A phenylalanine on a loop, just ahead of a cysteine and a proline, marked the site addressed here on an SCO family protein from Alphaproteobacteria. The binder was a nanobody (VHH), numbered sequentially along its chain and not by an antibody scheme. Every structure and outcome below was predicted, with no affinity measurement behind it.

Target sequence: MIFGIRHLRAPFTARIAMLICTGFLIAALPGCDEDDSWNETDIAGTLPPLDFTMTRAEDGRTVTASDYRGRIVLLYFGYTFCPDVCPTTLSSVTAALDRLGGKASKAQVLFVTVDPARDDSAVLKRYADAFGARVDALRGTPAQLSALAKRYRVAYSVRPETEDRPYEVSHGSAVYVFDRSGEIRLLASSLATGEADVDGLAADLSRLIEGRFQSGWVGRLLTMIGMPA

Starting nanobody: QVQLQESGGGLVQPGGSLRLSCAASGSISRITFMGWYRQAPGKQREPVAISLGPGITRYAEPVKGRFTISRDNAQNKVYLQMNSLKPEDTAVYYCWLFILGGVGASWGQGTQVTVSS

Here is the predicted structure of the unmutated complex.
Amino acid sequence: MIFGIRHLRAPFTARIAMLICTGFLIAALPGCDEDDSWNETDIAGTLPPLDFTMTRAEDGRTVTASDYRGRIVLLYFGYTFCPDVCPTTLSSVTAALDRLGGKASKAQVLFVTVDPARDDSAVLKRYADAFGARVDALRGTPAQLSALAKRYRVAYSVRPETEDRPYEVSHGSAVYVFDRSGEIRLLASSLATGEADVDGLAADLSRLIEGRFQSGWVGRLLTMIGMPA
Amino acid sequence: QVQLQESGGGLVQPGGSLRLSCAASGSISRITFMGWYRQAPGKQREPVAISLGPGITRYAEPVKGRFTISRDNAQNKVYLQMNSLKPEDTAVYYCWLFILGGVGASWGQGTQVTVSS
Repeated sequence: MIFGIRHLRAPFTARIAMLICTGFLIAALPGCDEDDSWNETDIAGTLPPLDFTMTRAEDGRTVTASDYRGRIVLLYFGYTFCPDVCPTTLSSVTAALDRLGGKASKAQVLFVTVDPARDDSAVLKRYADAFGARVDALRGTPAQLSALAKRYRVAYSVRPETEDRPYEVSHGSAVYVFDRSGEIRLLASSLATGEADVDGLAADLSRLIEGRFQSGWVGRLLTMIGMPA
Repeated sequence: QVQLQESGGGLVQPGGSLRLSCAASGSISRITFMGWYRQAPGKQREPVAISLGPGITRYAEPVKGRFTISRDNAQNKVYLQMNSLKPEDTAVYYCWLFILGGVGASWGQGTQVTVSS
């Protein structure tokens, strides 16, 4: 009885420590290699999780980010009087969703108006419906809109008509892509052209839906313990 | 491709009326937006009126109650009835169309509207 305990104590403690260190290294490697190749711009960890309070134009309900949890969210800011950039961007996004087939049920486009003074709920609903069932139009108070835009560093301005200048709206053209847990993942900034990479976006969305990427939790852990990227 | 041709512009006195017409040609098989934009001398192009579909129209604030947009889907035409015209309505008026799944907006060449005494 005494003989076996003394022999096992030193070798087992050294083997356990060696296995623990090996286990950490093995667990860290696969996640890093799989996350390096996105078609859109990888911005994971640069912006806070999806959070908002807005009115959904379709049904007039107050909605939050929790109403969309479990789906990939494509967040886009625009307005219904925009003649080209907004409808072209939404057309490119919906073309990418069409490529997903049945997986498209796991994605949602949120079209946020930056011009709520002119874009009422009926107008917004009709505008969103033209692009399909995966597009929800959101409207808010000036404070709600400002909070959402500031959270994601979206610049916009609305300048009322003057004697010398027509009513002007400016906004960023980028689409912000959040994973199914609501973490920021991608920035799509070239969707308003005839050369938009619709297939690349669809591939990225499919990868996000299937979870074939390093989670933000794992990436944060690696950063905290000083592992290289 | 879709081509757009405007007509019905001209010179009119303040308080007068004009009716702009736009004929679209080509394949218009998908749901589209149609409407009118204008550009005054030295200013940026601005929306006037858009049709988002049957019975759903939007007007810029300066033209509300004075202008009426309408569509003839059978003839692929859109119209702008402009009443109570003001000197501030002086601009080139552009027909506009968006085709879902297209490469962008389609524009007419414009028709001049001049409101002057």

That phenylalanine, target F81, lay against nanobody P47, I50 and R58 in the starting model, and its backbone formed a hydrogen bond with nanobody Y37. Target P83 was met by the nanobody's Y37, W96 and W107. CDR1 and CDR2 faced the target's helical stretch from V123 to F131, while CDR3 reached another carrying P87, T88 and S91. A script made each new design from the best one so far, called the reference, which at first was the starting nanobody.

The first design carried G104→Y in CDR3 and ranked lower than the reference. The glycine had made no consistent contact, whereas the tyrosine reached target T193 and G194 and hydrogen-bonded to the G194 backbone. Nanobody L100 also picked up target A130. These added contacts did not explain the decline.

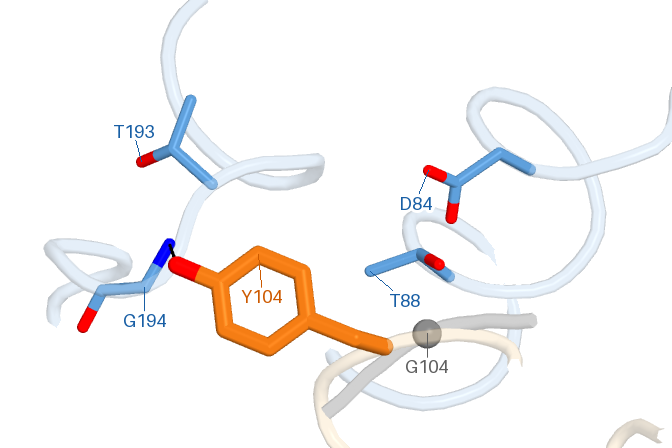
G104→Y with target D84, T88, T193 and G194, showing the old residue in gray, the new side chain in orange and the target residues in blue. The close-ups each come from a single predicted structure, whose polar contacts are dashed; the discussion ignores those that don't recur across predictions.

With G104→Q at the same position, computed binding went down as well. The glutamine only grazed target D84 and T88, although the backbone of nanobody A105 gained a hydrogen bond to D84. Glycine allows backbone shapes that other residues resist, so a long side chain here may have cost the loop more than it returned.

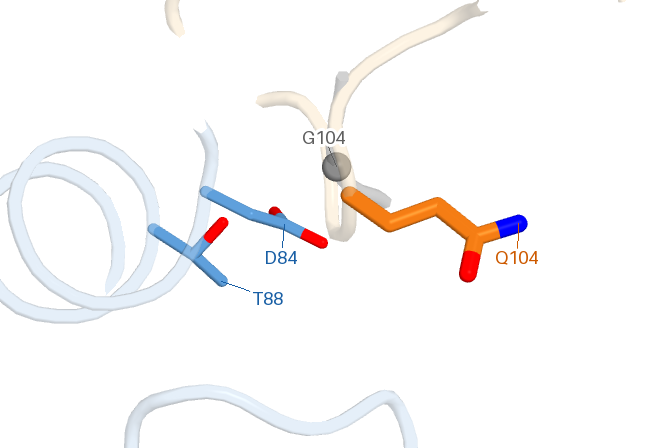
G104→Q beside target D84 and T88.

F33→V, in CDR1, sent computed binding sharply down. The phenylalanine had rested against target Y127, A130 and F131, a largely nonpolar helix face well suited to an aromatic ring. With valine, the nanobody could not be placed reliably on the target, leaving no new contacts to inspect. The short, branched side chain was probably too small to cover that face.

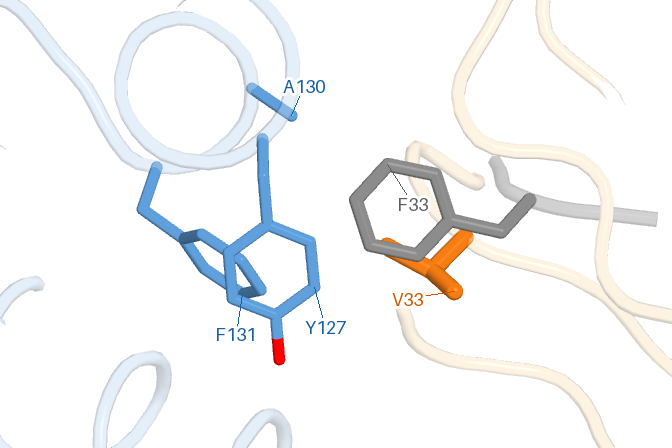
F33→V with target Y127, A130 and F131.

A design with G53→W in CDR2 ranked lower. The glycine had been in marginal contact with target R126, and the much larger tryptophan did no more than brush R126 and A130. Its ring apparently found no surface to bury itself against.

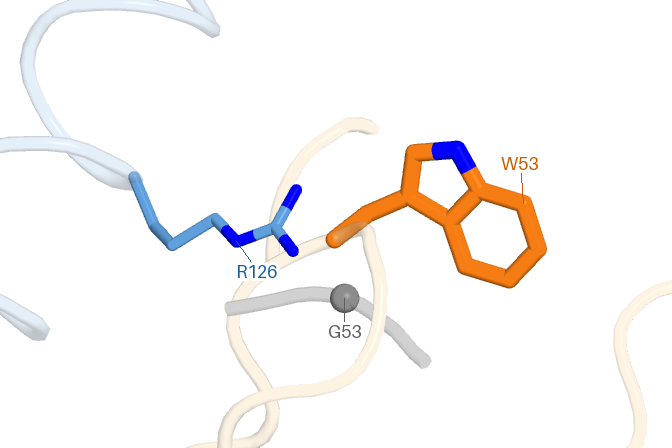
G53→W next to target R126.

G53→L ranked far lower than the reference. In place of the glycine's light touch on target R126, there was now no dependable model of the complex. A disturbed CDR2 turn was one possible cause, since the backbone of neighbouring L52 hydrogen-bonded to R126. Bulk alone was a poor explanation, because the larger tryptophan had done less harm.

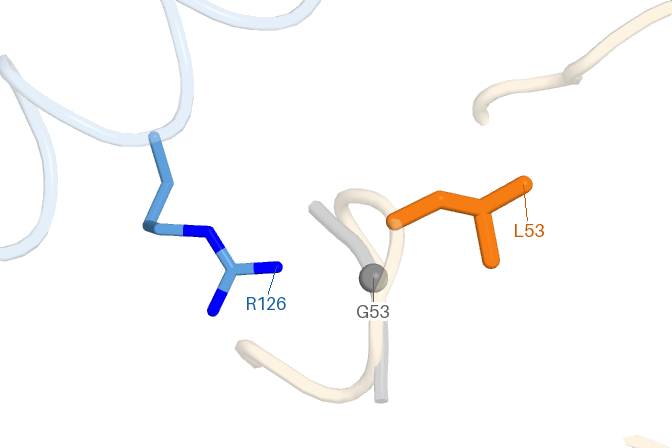
G53→L next to target R126.

Y59→I in CDR2 and F98→T in CDR3 came together, and computed binding went down. Position 59 skimmed target F81 before and after. F98 had lain against target P87 and T88, and the threonine kept only P87. Elsewhere in CDR3, V103 gained contact with target T193 and G194, and the G104 backbone gained a hydrogen bond to target T88. Losing the ring may have outweighed those gains, but neither substitution was tried alone.

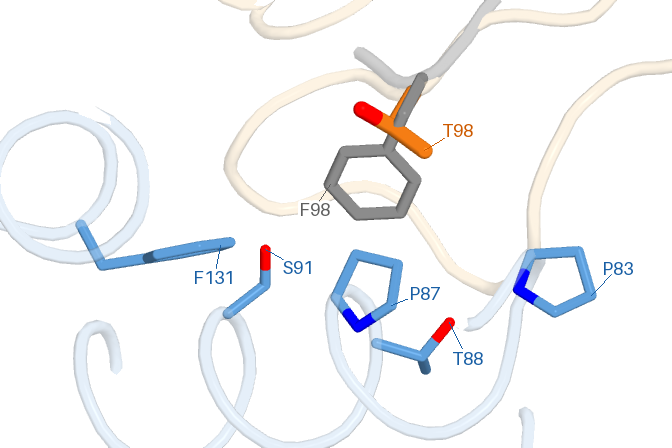
F98→T with target P83, P87, T88, S91 and F131.

The CDR3 substitution V103→T ranked higher, and this design became the reference. Neither valine nor threonine held a lasting contact with the target, so the interface offered no explanation. The two are similar in shape, and trading a methyl group for a hydroxyl may simply have suited a position facing solvent.

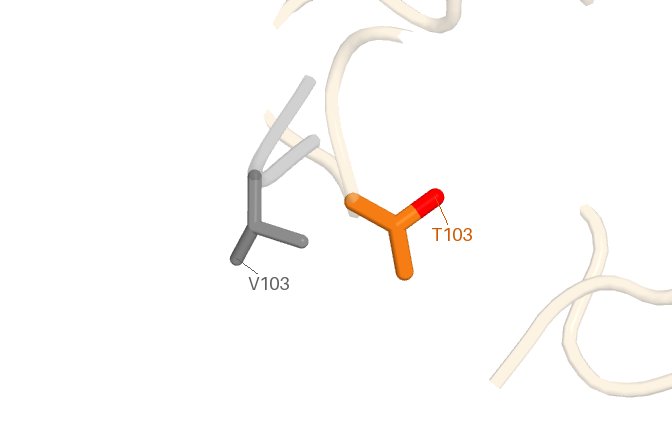
V103→T, with no target residue close enough to be drawn.

On the new reference, G53→S brought computed binding down steeply. The serine settled against target R126, which the glycine had only skimmed. That closer contact gave no clue to so large a fall.

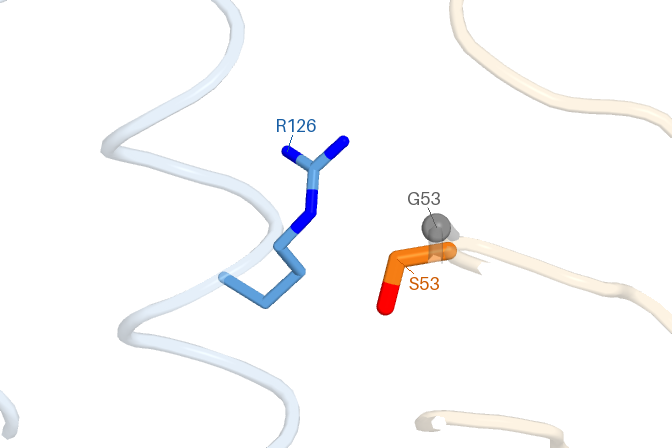
G53→S alongside target R126.

Pairing R58→N in CDR2 with G102→S in CDR3 raised computed binding, and both substitutions were carried forward with T103. In the previous reference, the arginine had lain against target F81 and V123, hydrogen-bonded to the R118 backbone and formed a salt bridge with D119. The shorter, neutral asparagine kept all of this except the salt bridge, which suggested that the charge was dispensable.

S102 lightly touched target T88 and S91, where the glycine had had no regular partner. Nanobody I50 also gained contact with target T80, and the A105 backbone formed a hydrogen bond to target D84. A closer fit around the target loop may have helped, though the gain could not be assigned to either substitution.

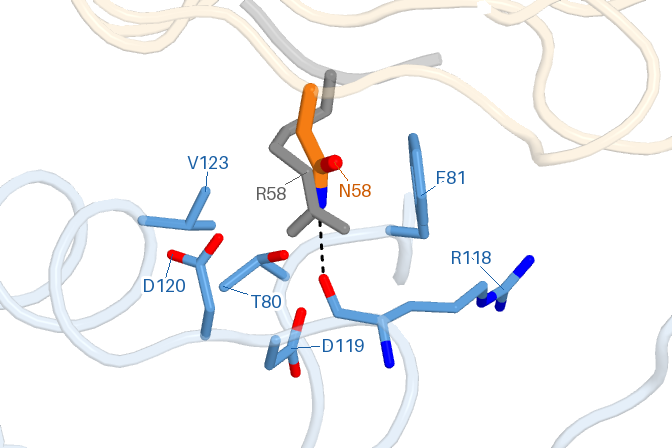
R58→N among target T80, F81, R118, D119, D120 and V123.

Next came L100→V in CDR3, which ranked higher and was added to the reference. The leucine had contacted target S91 and F131, while the valine sat against A130 and F131. Nanobody I31 also came into contact with A130. Exchanging a polar serine neighbour for an alanine plausibly gave this compact hydrophobic side chain a better match, on the same patch that nanobody F33 covered.

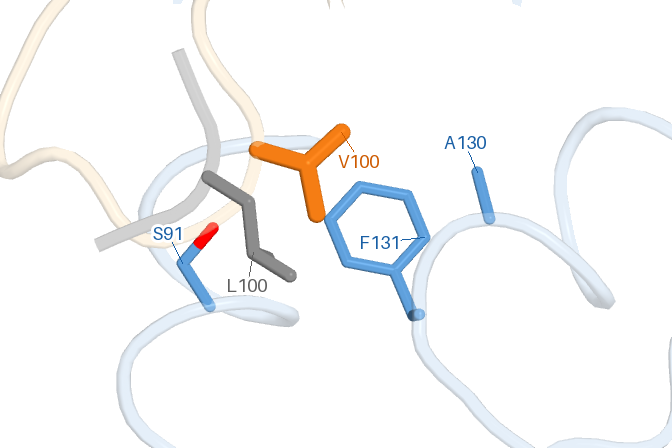
L100→V with target S91, A130 and F131.

When L52→A in CDR2 was combined with V100→G in CDR3, the design ranked far lower. L52 had covered target V123 and Y127 while its backbone hydrogen-bonded to R126, and V100 had covered A130 and F131. No trustworthy placement emerged for the variant. Removing nonpolar bulk at both ends of that helical stretch was the likely cause, with the share of each substitution unknown.

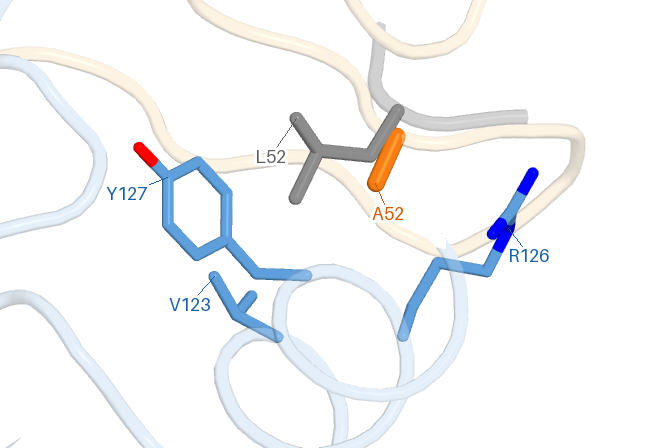
L52→A, with the variant laid onto the earlier design's pose, beside target V123, R126 and Y127.

F33→V was tried again on the current reference, and computed binding once more fell a long way. This time the contacts could be read: the valine retained target Y127 but lost A130 and F131. Nanobody I31 and V100 lost A130 too. Nanobody T32 gained contact with A130 and F131, and L52 with target R126, without making up the difference. The ring seemed both to span the patch and to help position the residues around it.

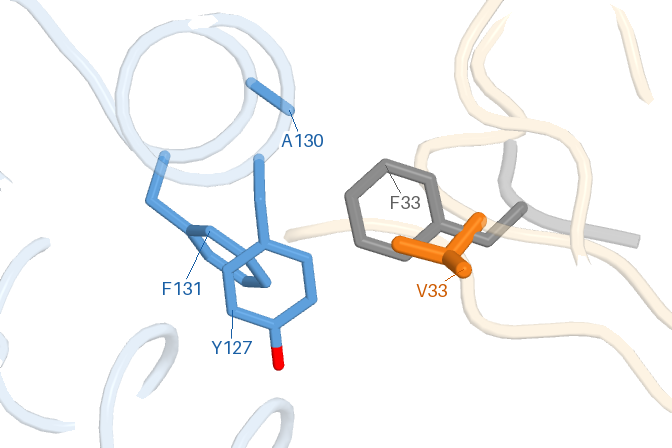
F33→V facing target Y127, A130 and F131.

T103→F left the ranking about where it was, so the threonine stayed. It had only brushed target T88, whereas the phenylalanine lay along T88, S91 and S92, and the backbone of nanobody S102 gained a hydrogen bond to S91. These target residues are small and polar, and covering them with a hydrophobic ring may have earned little.

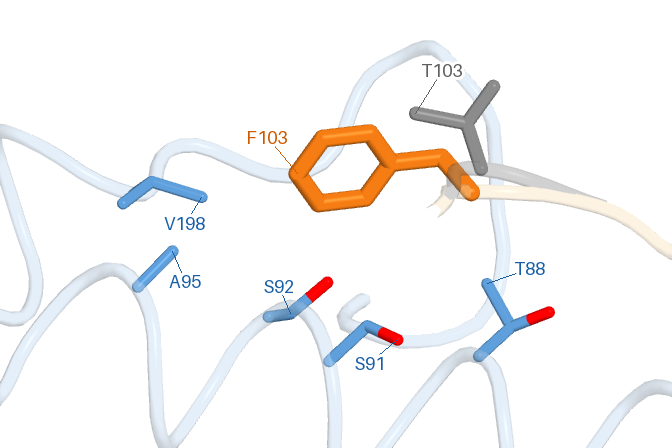
T103→F with target T88, S91, S92, A95 and V198.

A repeat of G53→S, now alongside N58, V100 and S102, made no clear difference to computed binding and was not kept. As before, the serine turned a faint contact with target R126 into a firmer one. The backbone neighbour L52 also gained packing against R126, and nanobody I56 against target V123. Since the same substitution had earlier been very costly, its effect appeared to depend on the surrounding sequence, perhaps through how CDR2 sat on the helix.

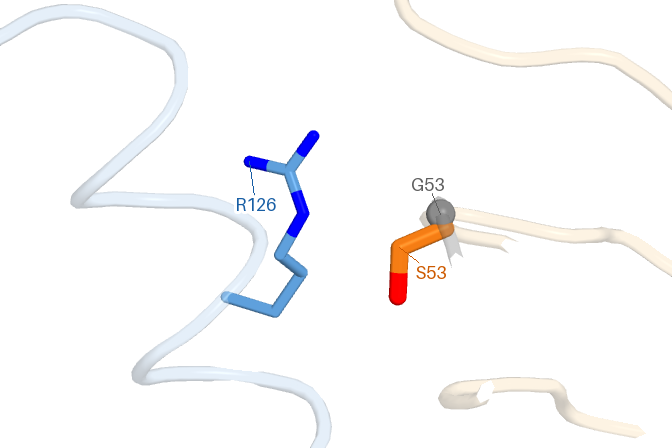
G53→S and target R126.

With G104→S, the design ranked about level with the reference, which was retained. Serine and glycine alike made only glancing contact with target D84 and T88. A small side chain seemed tolerable here, although tyrosine and glutamine had been tried on an earlier reference, so size was not the only difference.

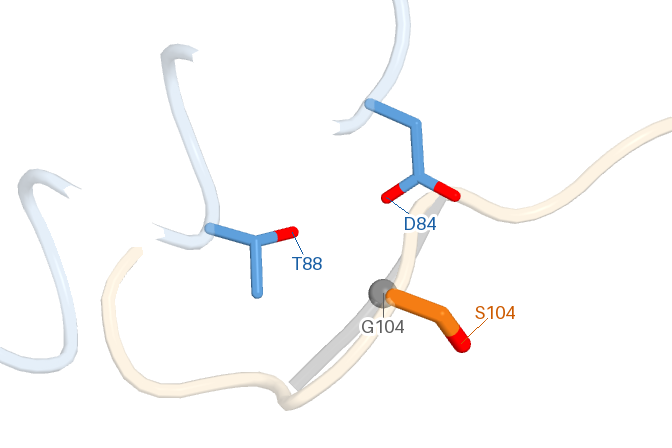
G104→S near target D84 and T88.

The best design overall carried R58→N, L100→V, G102→S and V103→T. It ranked far higher than the starting nanobody, and its interface was predicted with confidence.

Final nanobody: QVQLQESGGGLVQPGGSLRLSCAASGSISRITFMGWYRQAPGKQREPVAISLGPGITNYAEPVKGRFTISRDNAQNKVYLQMNSLKPEDTAVYYCWLFIVGSTGASWGQGTQVTVSS

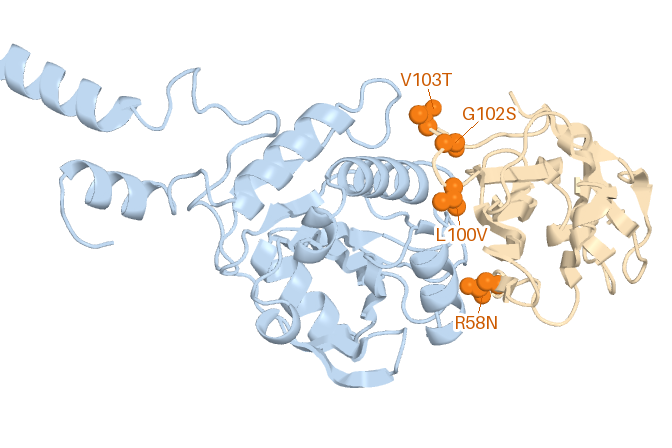
The whole final complex, with the target in pale blue, the nanobody in pale orange and the side chains that differ from the start as orange spheres.

Taken together, the predictions favored a binder that covered the target's V123, Y127, A130 and F131 with nonpolar side chains. The clearest preference was for the aromatic F33 over valine. Beside it, valine served better than leucine at position 100, and L52 and I31 completed the cover. On the target's F81 to D84 loop, the best design used Y37, W96 and W107 around P83, P47 and I50 against F81, and hydrogen bonds from Y37, W96 and the A105 backbone, though none of these positions was varied. A neutral asparagine at 58 was enough to reach the target's R118 backbone. F98 on target P87 and T88 appeared worth keeping, on the evidence of one paired substitution.

At the margins, the predictions favored small or polar nanobody residues: glycine at 53, serine at 102, threonine at 103 (where phenylalanine added nothing), and glycine or serine at 104. They went against shrinking F33, trimming L52 and V100 together, and placing large side chains at 53 or 104. Extra contacts at the edge of the site were not in themselves a sign of better computed binding.